Design review: an antibody Fv against SH3 domain-binding glutamic acid-rich-like protein 3

The target is SH3 domain-binding glutamic acid-rich-like protein 3, isoform X2, from the Elasmobranchii (sharks and rays); the sequence used may be a single domain of it. Structures and binding changes alike are computed with a prediction model, and nothing here is measured in the lab.

Target sequence: MCPLSLSLSPSPHSWLVKSQQSEVTRVMDSKGIKYEMIDIAQNNSLKEEMRTKSGNPNALPPQIFNGEQHCGGYEDFVEAVETSDVRKFLKLD

The binder is an antibody Fv, a heavy-chain variable domain (HC) paired with a light-chain one (LC). Residue numbers run sequentially along each chain as shown, so they differ from standard antibody numbering.

Starting design: VH: EVKLVESGGGLVKPGGSLKLSCAASGFDLDGEALSWVRQTPEKRLEWVVSIFGDGDPNYLDSVKGRFTVSRDNARNILYLQMTSLRSEDTAMYFCARWNFLVTRRRDDDDVWGAGTSVTVSS VL: DVLMTQTPLSLPVSLGDQASISCRSSQTLVLDEDNNYLDWFLQKPGQSPKLLIYKASKRFSGVPDRFSGSGSGTDFTLKISRVEAEDLGVYYCFQILHNPPTFGGGTKLEIK

Predicted structure:
Amino acid sequence: MCPLSLSLSPSPHSWLVKSQQSEVTRVMDSKGIKYEMIDIAQNNSLKEEMRTKSGNPNALPPQIFNGEQHCGGYEDFVEAVETSDVRKFLKLD
Amino acid sequence: EVKLVESGGGLVKPGGSLKLSCAASGFDLDGEALSWVRQTPEKRLEWVVSIFGDGDPNYLDSVKGRFTVSRDNARNILYLQMTSLRSEDTAMYFCARWNFLVTRRRDDDDVWGAGTSVTVSS
Amino acid sequence: DVLMTQTPLSLPVSLGDQASISCRSSQTLVLDEDNNYLDWFLQKPGQSPKLLIYKASKRFSGVPDRFSGSGSGTDFTLKISRVEAEDLGVYYCFQILHNPPTFGGGTKLEIK
Repeated sequence: MCPLSLSLSPSPHSWLVKSQQSEVTRVMDSKGIKYEMIDIAQNNSLKEEMRTKSGNPNALPPQIFNGEQHCGGYEDFVEAVETSDVRKFLKLD
Repeated sequence: EVKLVESGGGLVKPGGSLKLSCAASGFDLDGEALSWVRQTPEKRLEWVVSIFGDGDPNYLDSVKGRFTVSRDNARNILYLQMTSLRSEDTAMYFCARWNFLVTRRRDDDDVWGAGTSVTVSS
Repeated sequence: DVLMTQTPLSLPVSLGDQASISCRSSQTLVLDEDNNYLDWFLQKPGQSPKLLIYKASKRFSGVPDRFSGSGSGTDFTLKISRVEAEDLGVYYCFQILHNPPTFGGGTKLEIK
């Protein structure tokens, strides 16, 4: 039902990536925004799907999608929060 | 007002144990990424451990197995249980929250306590 | 571990002078094309560290515009255009991109 999905990895090598994933989920939850979490560590096909859908073969989590459309990664999300454009970022027009 | 207050420091002999507390007010610890950072007598700063919103900890290798971070969300307190203390663990221990990447709120984004002193000496 | 090397260790100044502090990391602090994950902190005497600059060049809220950060990759600079008394203390660079997070050794800004 929910078109929004968040691709992430539960034990990333980078402290920053772990923190970024946690901040995305915290902000989304605090705003009451529903989304499905996709754990890309479950298998390679989920990671490859994240990269294909984002159009970036080197994409790192977190990545946010509305259906098949790529909304963006962490930095895009933070910009949307800062400018109060979160619904536009999530393509929820 | 957002605030962190550390306590539980003291003088202890090598091999001893201490449990530090960090009491939070003005925000809930639940779901927050929190860190312990220490400052040596030489004024060098060293990250010690973080606990992420999901409860997952990440430790500095030299303290792994000796230090345990935990939090009590009902009391809003972050703990650092230290065991097998060594002289190089002597430092001022700060509790910190770094949330500046997302909301940019001045009062909420960079919060440190004043620290609690730990001295490990024979 | 990523080594963060700050120079100088001590920087004596007169009030009103420009100050420049260098930080060099042993690994790149770029995660994506444009963002450098390098922070600057100031610790005033008797206080805990406080954030001044994040992502190499962005001033934290409430930080005066006499503070500026620059640099990319592995070489970073903090400049203070006109040192005031409240700017005295120890400056630290800090990276969180690589595990473990690491601080530079500090630069003490002090009066001549």

In the model, the starting design sits across two target helices and the loops beside them. W15 is the centerpiece: HC W47, S50 and F52 and LC I96 and P101 all pack against it. Next to it, HC D56 forms a salt bridge with K18. On the second helix, HC L101 rests on Y74, while LC Y37 hydrogen-bonds to E75 and LC K55 pairs with its charge. LC Y37 and L97 also pack on L16, and LC L31 covers L60 in a loop. Each candidate below is built from the best design so far and compared with it.

1. The first candidate makes one change, Y to L at LC position 37 in CDR-L1. The tyrosine packs on the target's L16 and hydrogen-bonds to E75. Predicted affinity falls, and the starting design remains the best so far. The model gives no reliable pose for this candidate, so its new contacts can't be read. Leucine can still offer grease to L16 but cannot hydrogen-bond to E75 through its side chain, which may be part of the loss.

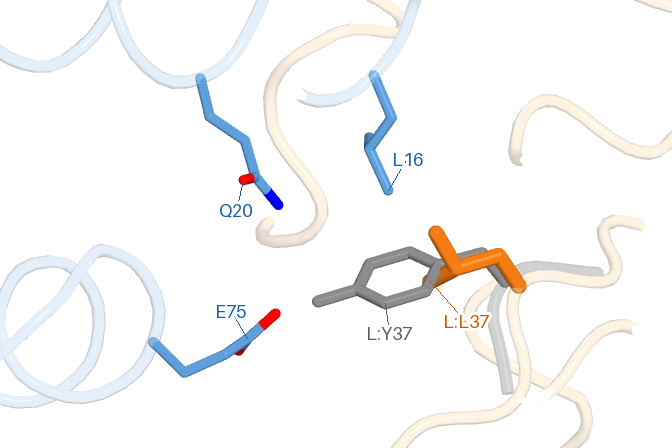
LC Y37L laid onto the earlier design's pose, near target residues L16, Q20 and E75; the old side chain is gray, the new one orange and the target's residues blue. Throughout, dashed lines are the polar contacts of just the one model drawn; a bond that most other predictions lack is treated as absent in the text.

2. At the same LC position 37, this candidate changes Y to M. The residue being replaced is again the tyrosine that touches L16 and E75. The change is expected to hurt binding, and the best design so far stays in place. Here too the pose is too uncertain to interpret. Methionine is long and flexible but, like leucine, has no hydroxyl to offer E75, a plausible reason for the drop.

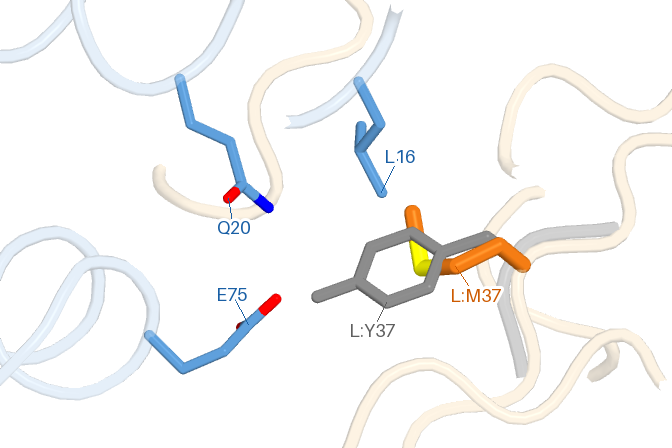
LC Y37M laid onto the earlier design's pose, near target residues L16, Q20 and E75.

3. Two changes come together: N to G at HC position 99 in CDR-H3, and L to Y at LC position 31 in CDR-L1. N99 has no steady contact with the target, while L31 packs on L60. The modelled interaction gets stronger, and this candidate becomes the best design so far. Y31 now packs on L16, V17 and L60, and its side chain hydrogen-bonds to the backbone of P61. G99 only brushes E23, but its neighbor HC F100 now packs on E23 and V78, and HC R105 forms a salt bridge with E79. A larger aromatic ring with a polar tip probably suits this patch, though the pair was not separated and neither change can claim the gain.

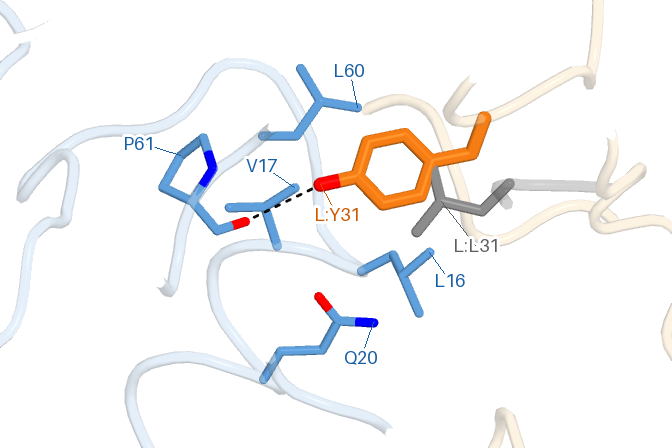
LC L31Y near target residues L16, V17, Q20, L60 and P61.

4. This candidate pairs F to H at HC position 100 in CDR-H3 with D to S at LC position 32 in CDR-L1. F100 packs on E23 and V78; D32 makes only marginal contact with L60. Predicted affinity falls, so neither change is kept. The whole pose shifts, and neither H100 nor S32 holds a steady contact. HC A33 gains packing on W15 and LC Y37 a hydrogen bond to Q20, but the salt bridge from HC R105 to E79 disappears. That lost charge pairing may contribute; which of the two changes is responsible is unknown.

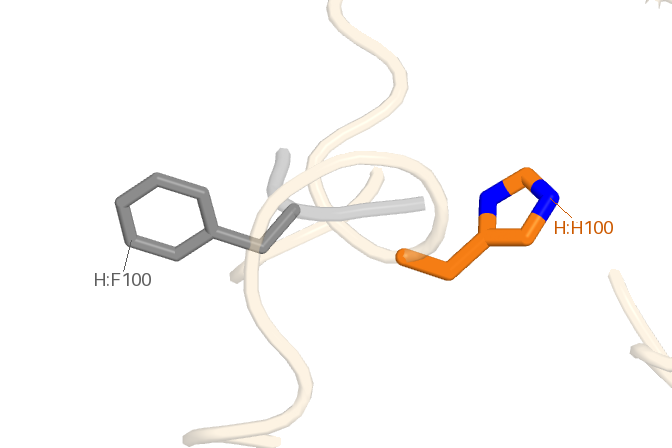
HC F100H, with the old binder laid onto the new pose; no target residue is close enough to be drawn.

5. Both changes here are in CDR-L1: Y to W at LC position 31 and Y to N at LC position 37. Y31 packs on L16, V17 and L60 and reaches the backbone of P61, while Y37 packs on L16 and hydrogen-bonds to E75. The modelled interaction gets weaker, and the best design so far is unchanged. W31 moves to L16, Q20 and E75, and N37 finds no steady partner. On the heavy chain, F100 loses E23 and V78, and R105 loses E79. Asparagine is probably too small and polar to replace tyrosine against L16, but the effect of the tryptophan cannot be separated from it.

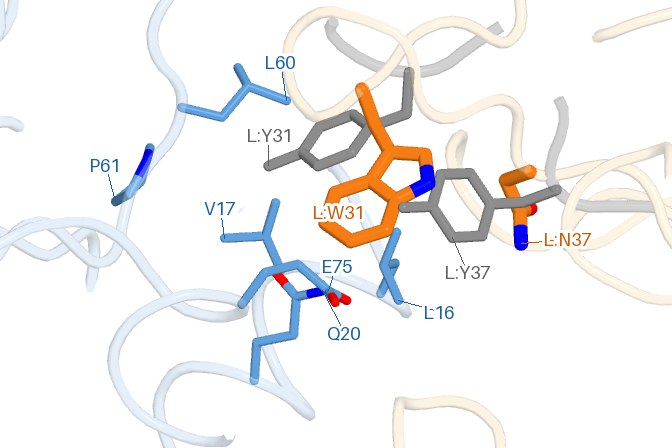
LC Y31W and Y37N near target residues L16, V17, Q20, L60, P61 and E75.

6. A single change, G to I at HC position 31, falls in CDR-H1. The glycine has only slight contact with the target's R26. Predicted affinity rises, and this candidate is carried forward as the best design so far. I31 packs on R26, the backbone of neighboring HC D30 hydrogen-bonds to R26, and HC A33 now packs on W15. LC I96 gives up its packing on L16. The likely benefit is size: isoleucine can lie against the carbon chain of the arginine, where glycine has no side chain to do so.

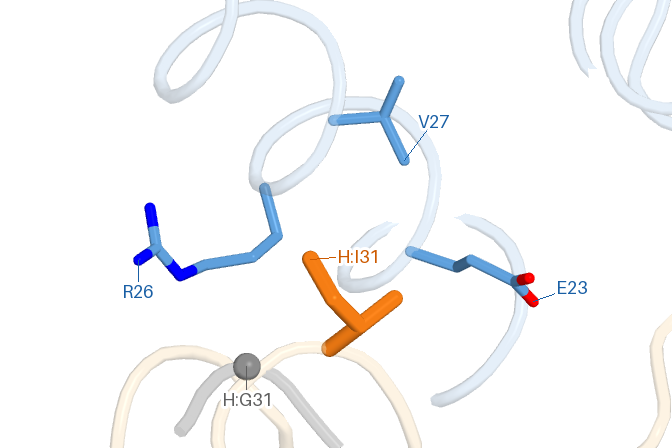
HC G31I near target residues E23, R26 and V27.

7. Here D to Y at HC position 56 in CDR-H2 comes with E to S at LC position 33 in CDR-L1. D56 packs on K18 and forms a salt bridge with it; E33 packs on N58 and hydrogen-bonds to it. Together the changes are expected to hurt badly, and both are dropped. Y56 only grazes S11 and K18, and S33 has no steady contact. HC E32 picks up a salt bridge with R26, but D30 loses its own contacts there and A33 comes off W15. Replacing an acid beside a lysine with a neutral ring probably costs a favorable charge pairing, though the serine may share the blame.

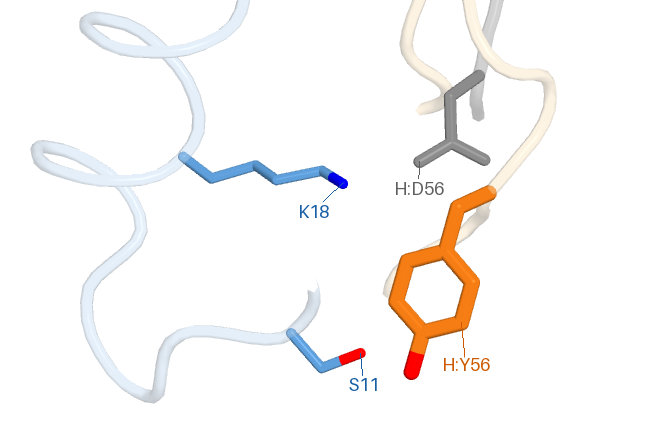
HC D56Y near target residues S11 and K18.

8. At LC position 31, this candidate changes Y to F, which removes only a hydroxyl. The tyrosine packs on V17 and L60 and hydrogen-bonds to the backbone of P61. Predicted affinity drops sharply, and the tyrosine stays. F31 still packs on L16, V17 and L60, but the hydrogen bond to P61 is gone. Farther away, HC D30 loses R26 and HC A33 loses W15. With the ring's packing preserved, the missing hydroxyl is the likeliest cause, although the size of the drop is more than one lost hydrogen bond readily explains.

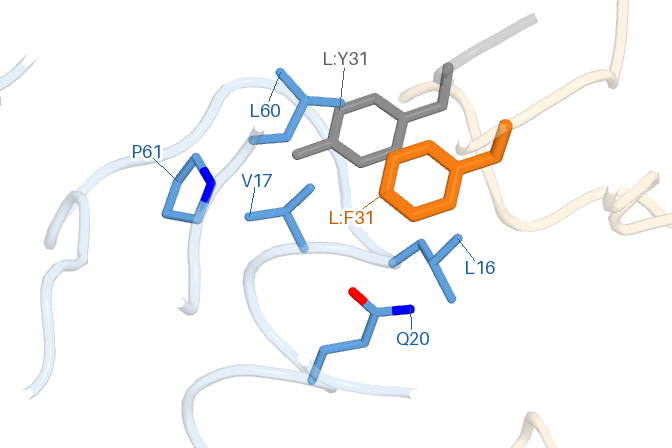
LC Y31F near target residues L16, V17, Q20, L60 and P61.

9. This candidate changes N to S at LC position 99 in CDR-L3. The asparagine's contact is between backbones, a hydrogen bond with H13. The modelled interaction becomes much weaker, and the best design so far keeps N99. S99 merely skims H13 and W15, without the backbone hydrogen bond. HC F100 gains packing on S19, while HC D30 and A33 again lose R26 and W15. The lost backbone pairing may matter, but the contacts do not show why so small a side-chain change would disturb it.

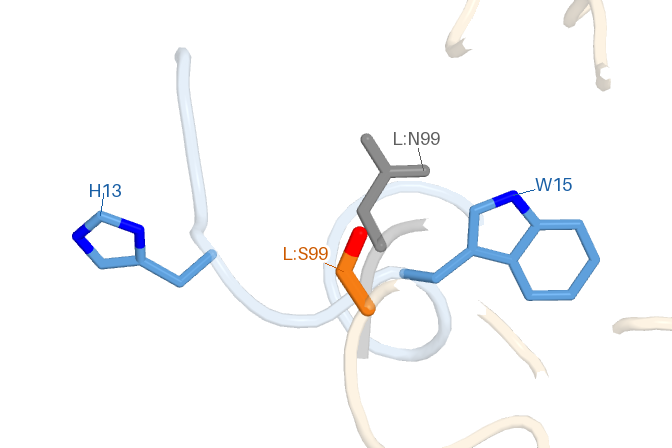
LC N99S near target residues H13 and W15.

10. Two changes are combined: F to G at HC position 100 and Y to I at LC position 37. At this stage F100 has only light contact with E23 and Y74, and Y37 packs on L16 with no hydrogen bond to E75. Predicted affinity rises, and the pair becomes part of the best design so far. The backbone of G100 hydrogen-bonds to Q20, I37 keeps the packing on L16, and LC Y31 gains a hydrogen bond to Q20 while leaving V17. Removing the bulky ring may let the loop's backbone come close to Q20; how much each change contributes is not known.

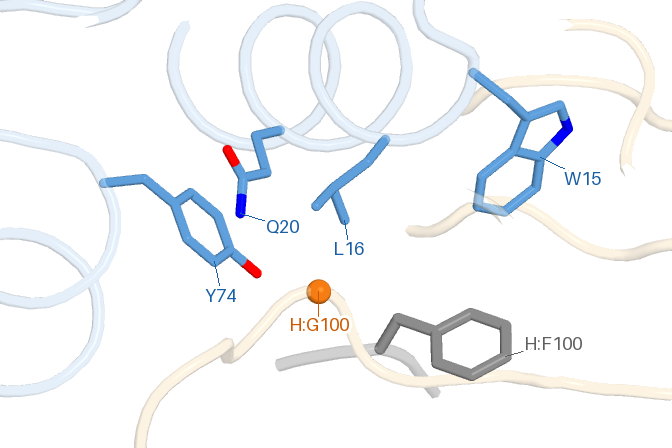
HC F100G near target residues W15, L16, Q20 and Y74.

11. At HC position 53 in CDR-H2, G changes to V. The glycine's backbone hydrogen-bonds to S22. The change is expected to weaken binding, so the glycine is retained. V53 packs on S22 and R26, but the backbone hydrogen bond no longer appears. The branched side chain probably gets in the way of that close approach, and the added packing does not make up for it.

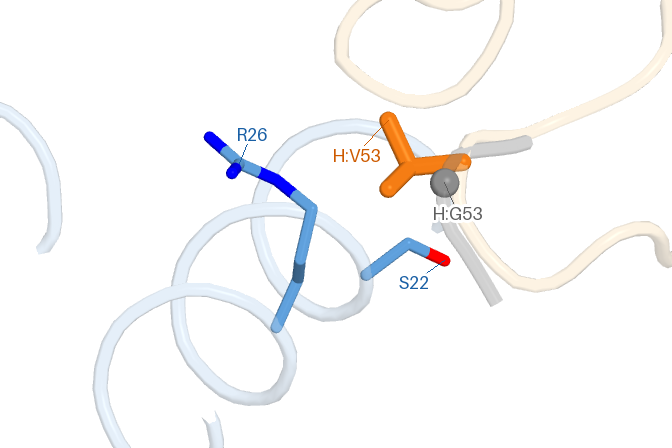
HC G53V near target residues S22 and R26.

12. This candidate joins T to I at HC position 103 in CDR-H3 with I to Q at LC position 96 in CDR-L3. T103 packs on E75 and hydrogen-bonds to it through both backbone and side chain. I96 packs on W15 and shares a backbone hydrogen bond with L16. Predicted affinity falls steeply, and neither change goes forward. No trustworthy pose is available to show new contacts. Isoleucine cannot supply the threonine's side-chain hydrogen bond, and glutamine is a more polar neighbor for W15; either could be costly, and the two are not separated.

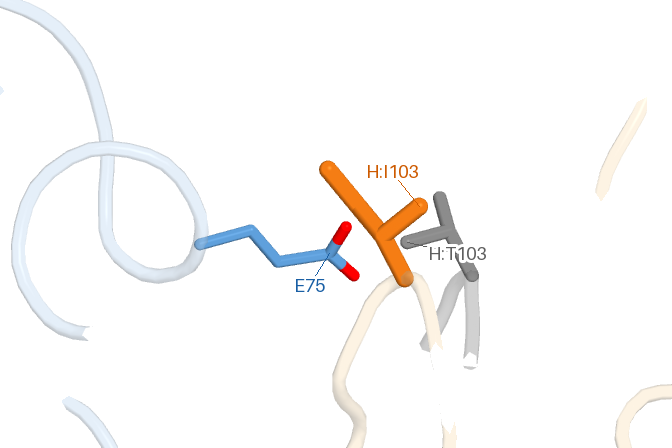
HC T103I laid onto the earlier design's pose, near target residue E75.

13. LC position 96 changes alone this time, I to V. The isoleucine packs on W15 and pairs backbone to backbone with L16. Predicted affinity stays about the same, and the best design so far keeps its isoleucine. V96 makes the same contacts with W15 and L16. Both side chains are greasy and branched, so one fewer carbon probably matters little here.

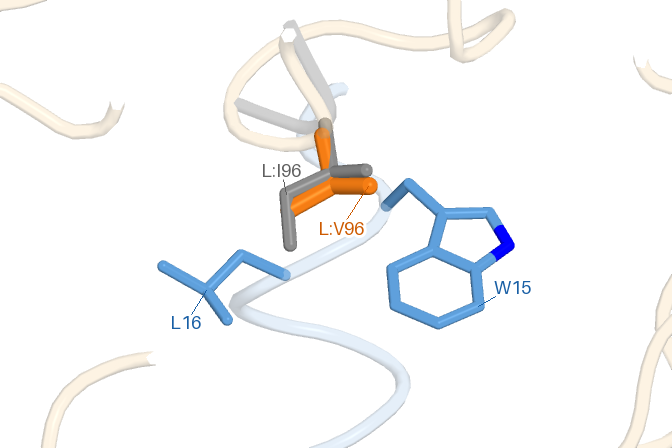
LC I96V near target residues W15 and L16.

14. The change is D to Q at HC position 54 in CDR-H2. D54 forms a salt bridge with K18, and its backbone hydrogen-bonds to S22. The modelled interaction weakens greatly, and the aspartate stays. Q54 has only a glancing contact with R26. Losses spread nearby: HC D30 no longer pairs with R26, G53 no longer reaches S22, and D56 stops packing on K18. Glutamine is polar but uncharged, so the loss of negative charge beside K18 is a likely cause.

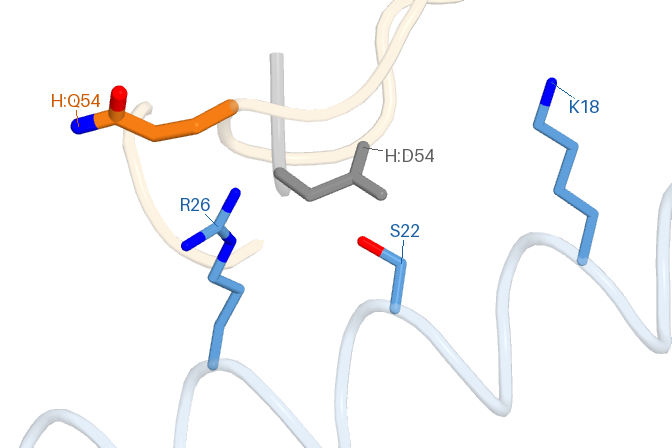
HC D54Q near target residues K18, S22 and R26.

15. N to S at LC position 99 returns, now with G at HC position 100 and I at LC position 37 already in place. The asparagine pairs backbone to backbone with H13 and packs on W15. This time the change is predicted to help, and the candidate becomes the best design so far. S99 keeps both contacts, while LC L97 loses a backbone hydrogen bond with W15. The contacts do not account for the gain, but they do show the serine holding the H13 pairing that it missed in the earlier setting.

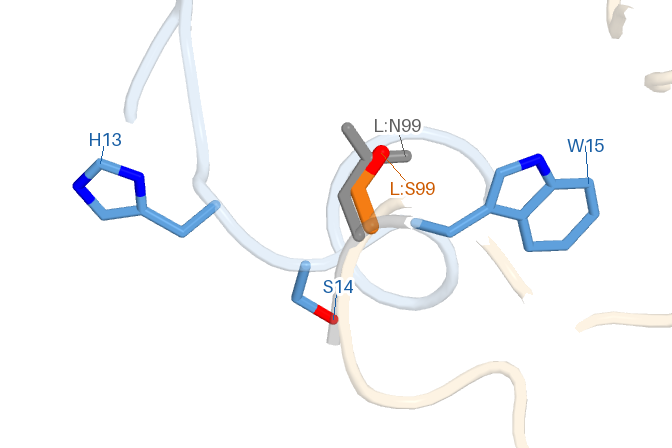
LC N99S near target residues H13, S14 and W15.

16. At HC position 33 in CDR-H1, A changes to I. The alanine packs on W15. A large loss of predicted affinity follows, and the alanine is kept. I33 touches both W15 and S19, HC F52 gains S22, and HC V102 gains L16. In exchange, HC D54 loses its hydrogen bond to S22, D56 its packing on K18, and G100 its hydrogen bond to Q20. The larger side chain probably crowds the space beside W15 and pushes neighboring loops out of place.

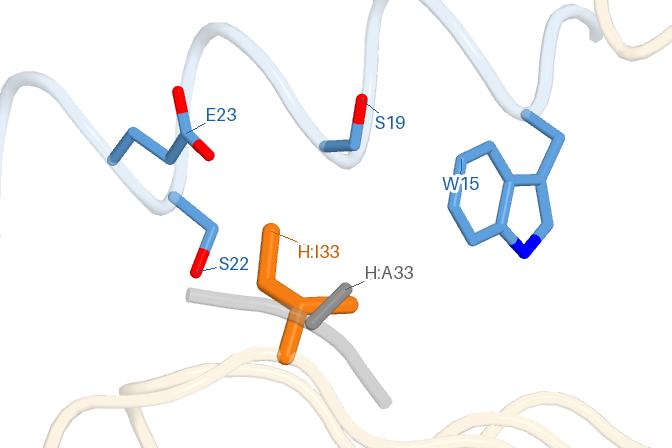
HC A33I near target residues W15, S19, S22 and E23.

17. Two CDR-H2 changes come together: G to L at HC position 53 and D to E at HC position 56. G53 hydrogen-bonds to S22 through its backbone, and D56 packs on K18 and forms a salt bridge with it. Binding is expected to be much weaker, and the best design so far stands. L53 packs on S22, E23 and R26, while E56 retains both contacts with K18. LC K55 pairs with E75 and LC S99 reaches the backbone of W15, but D54 loses S22, G100 loses Q20 and L101 leaves Y74. Bulk at position 53 is a plausible culprit, since the charge at 56 survives, but the changes were not tested apart.

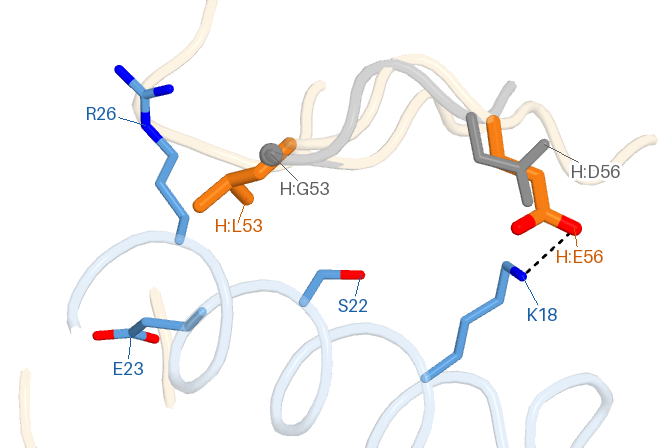
HC G53L and D56E near target residues K18, S22, E23 and R26.

The best design overall is the candidate from paragraph 15, and its predicted affinity is far above that of the starting design. It carries G31I, N99G and F100G in HC, and L31Y, Y37I and N99S in LC.

Final design: VH: EVKLVESGGGLVKPGGSLKLSCAASGFDLDIEALSWVRQTPEKRLEWVVSIFGDGDPNYLDSVKGRFTVSRDNARNILYLQMTSLRSEDTAMYFCARWGGLVTRRRDDDDVWGAGTSVTVSS VL: DVLMTQTPLSLPVSLGDQASISCRSSQTLVYDEDNNILDWFLQKPGQSPKLLIYKASKRFSGVPDRFSGSGSGTDFTLKISRVEAEDLGVYYCFQILHSPPTFGGGTKLEIK

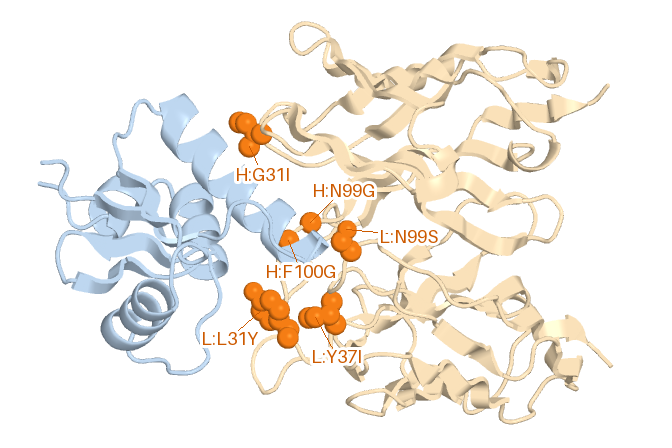
The whole final complex, with the target in pale blue, the binder in pale orange and the side chains that differ from the start as orange spheres.

What the predictions favor is a binder that closes around W15 and keeps its charges matched on either side. Around W15, HC S50, F52 and W98 and LC I96, S99 and P101 form the pocket. HC position 33 wants something small, since isoleucine there is predicted to be costly. LC position 96 wants a greasy side chain: valine does as well as isoleucine, while glutamine was tried only alongside another change.

K18 calls for acids at HC 54 and 56. Neutral glutamine at 54 is strongly disfavored on its own; the evidence at 56 is less direct, because both changes there came with others. HC D30 pairs with R26, and isoleucine beside it at 31 is favored over glycine. HC 53 is best left as glycine: valine alone is predicted to weaken binding, and leucine fared badly in a pair.

LC position 31 wants tyrosine, with both its ring and its hydroxyl, as the phenylalanine result suggests. LC position 37 depends on its surroundings: leucine and methionine looked worse in the starting design, yet isoleucine arrived with a gain once HC 100 became glycine. HC 100 itself seems to favor glycine, with the same doubt about shared credit. Serine at LC 99 likewise looked poor in one setting and good in another, so it is worth retesting such positions after the design changes around them.

On the second helix, HC L101 covers Y74, E75 and V78, T103 holds E75, and R104 and R106 pair with E82. These contacts favor a greasy residue, a small hydrogen-bonding one and positive charges, in that order, though the arginines were never varied. The main things to avoid are bulk at HC 33 and 53, and loss of negative charge near K18.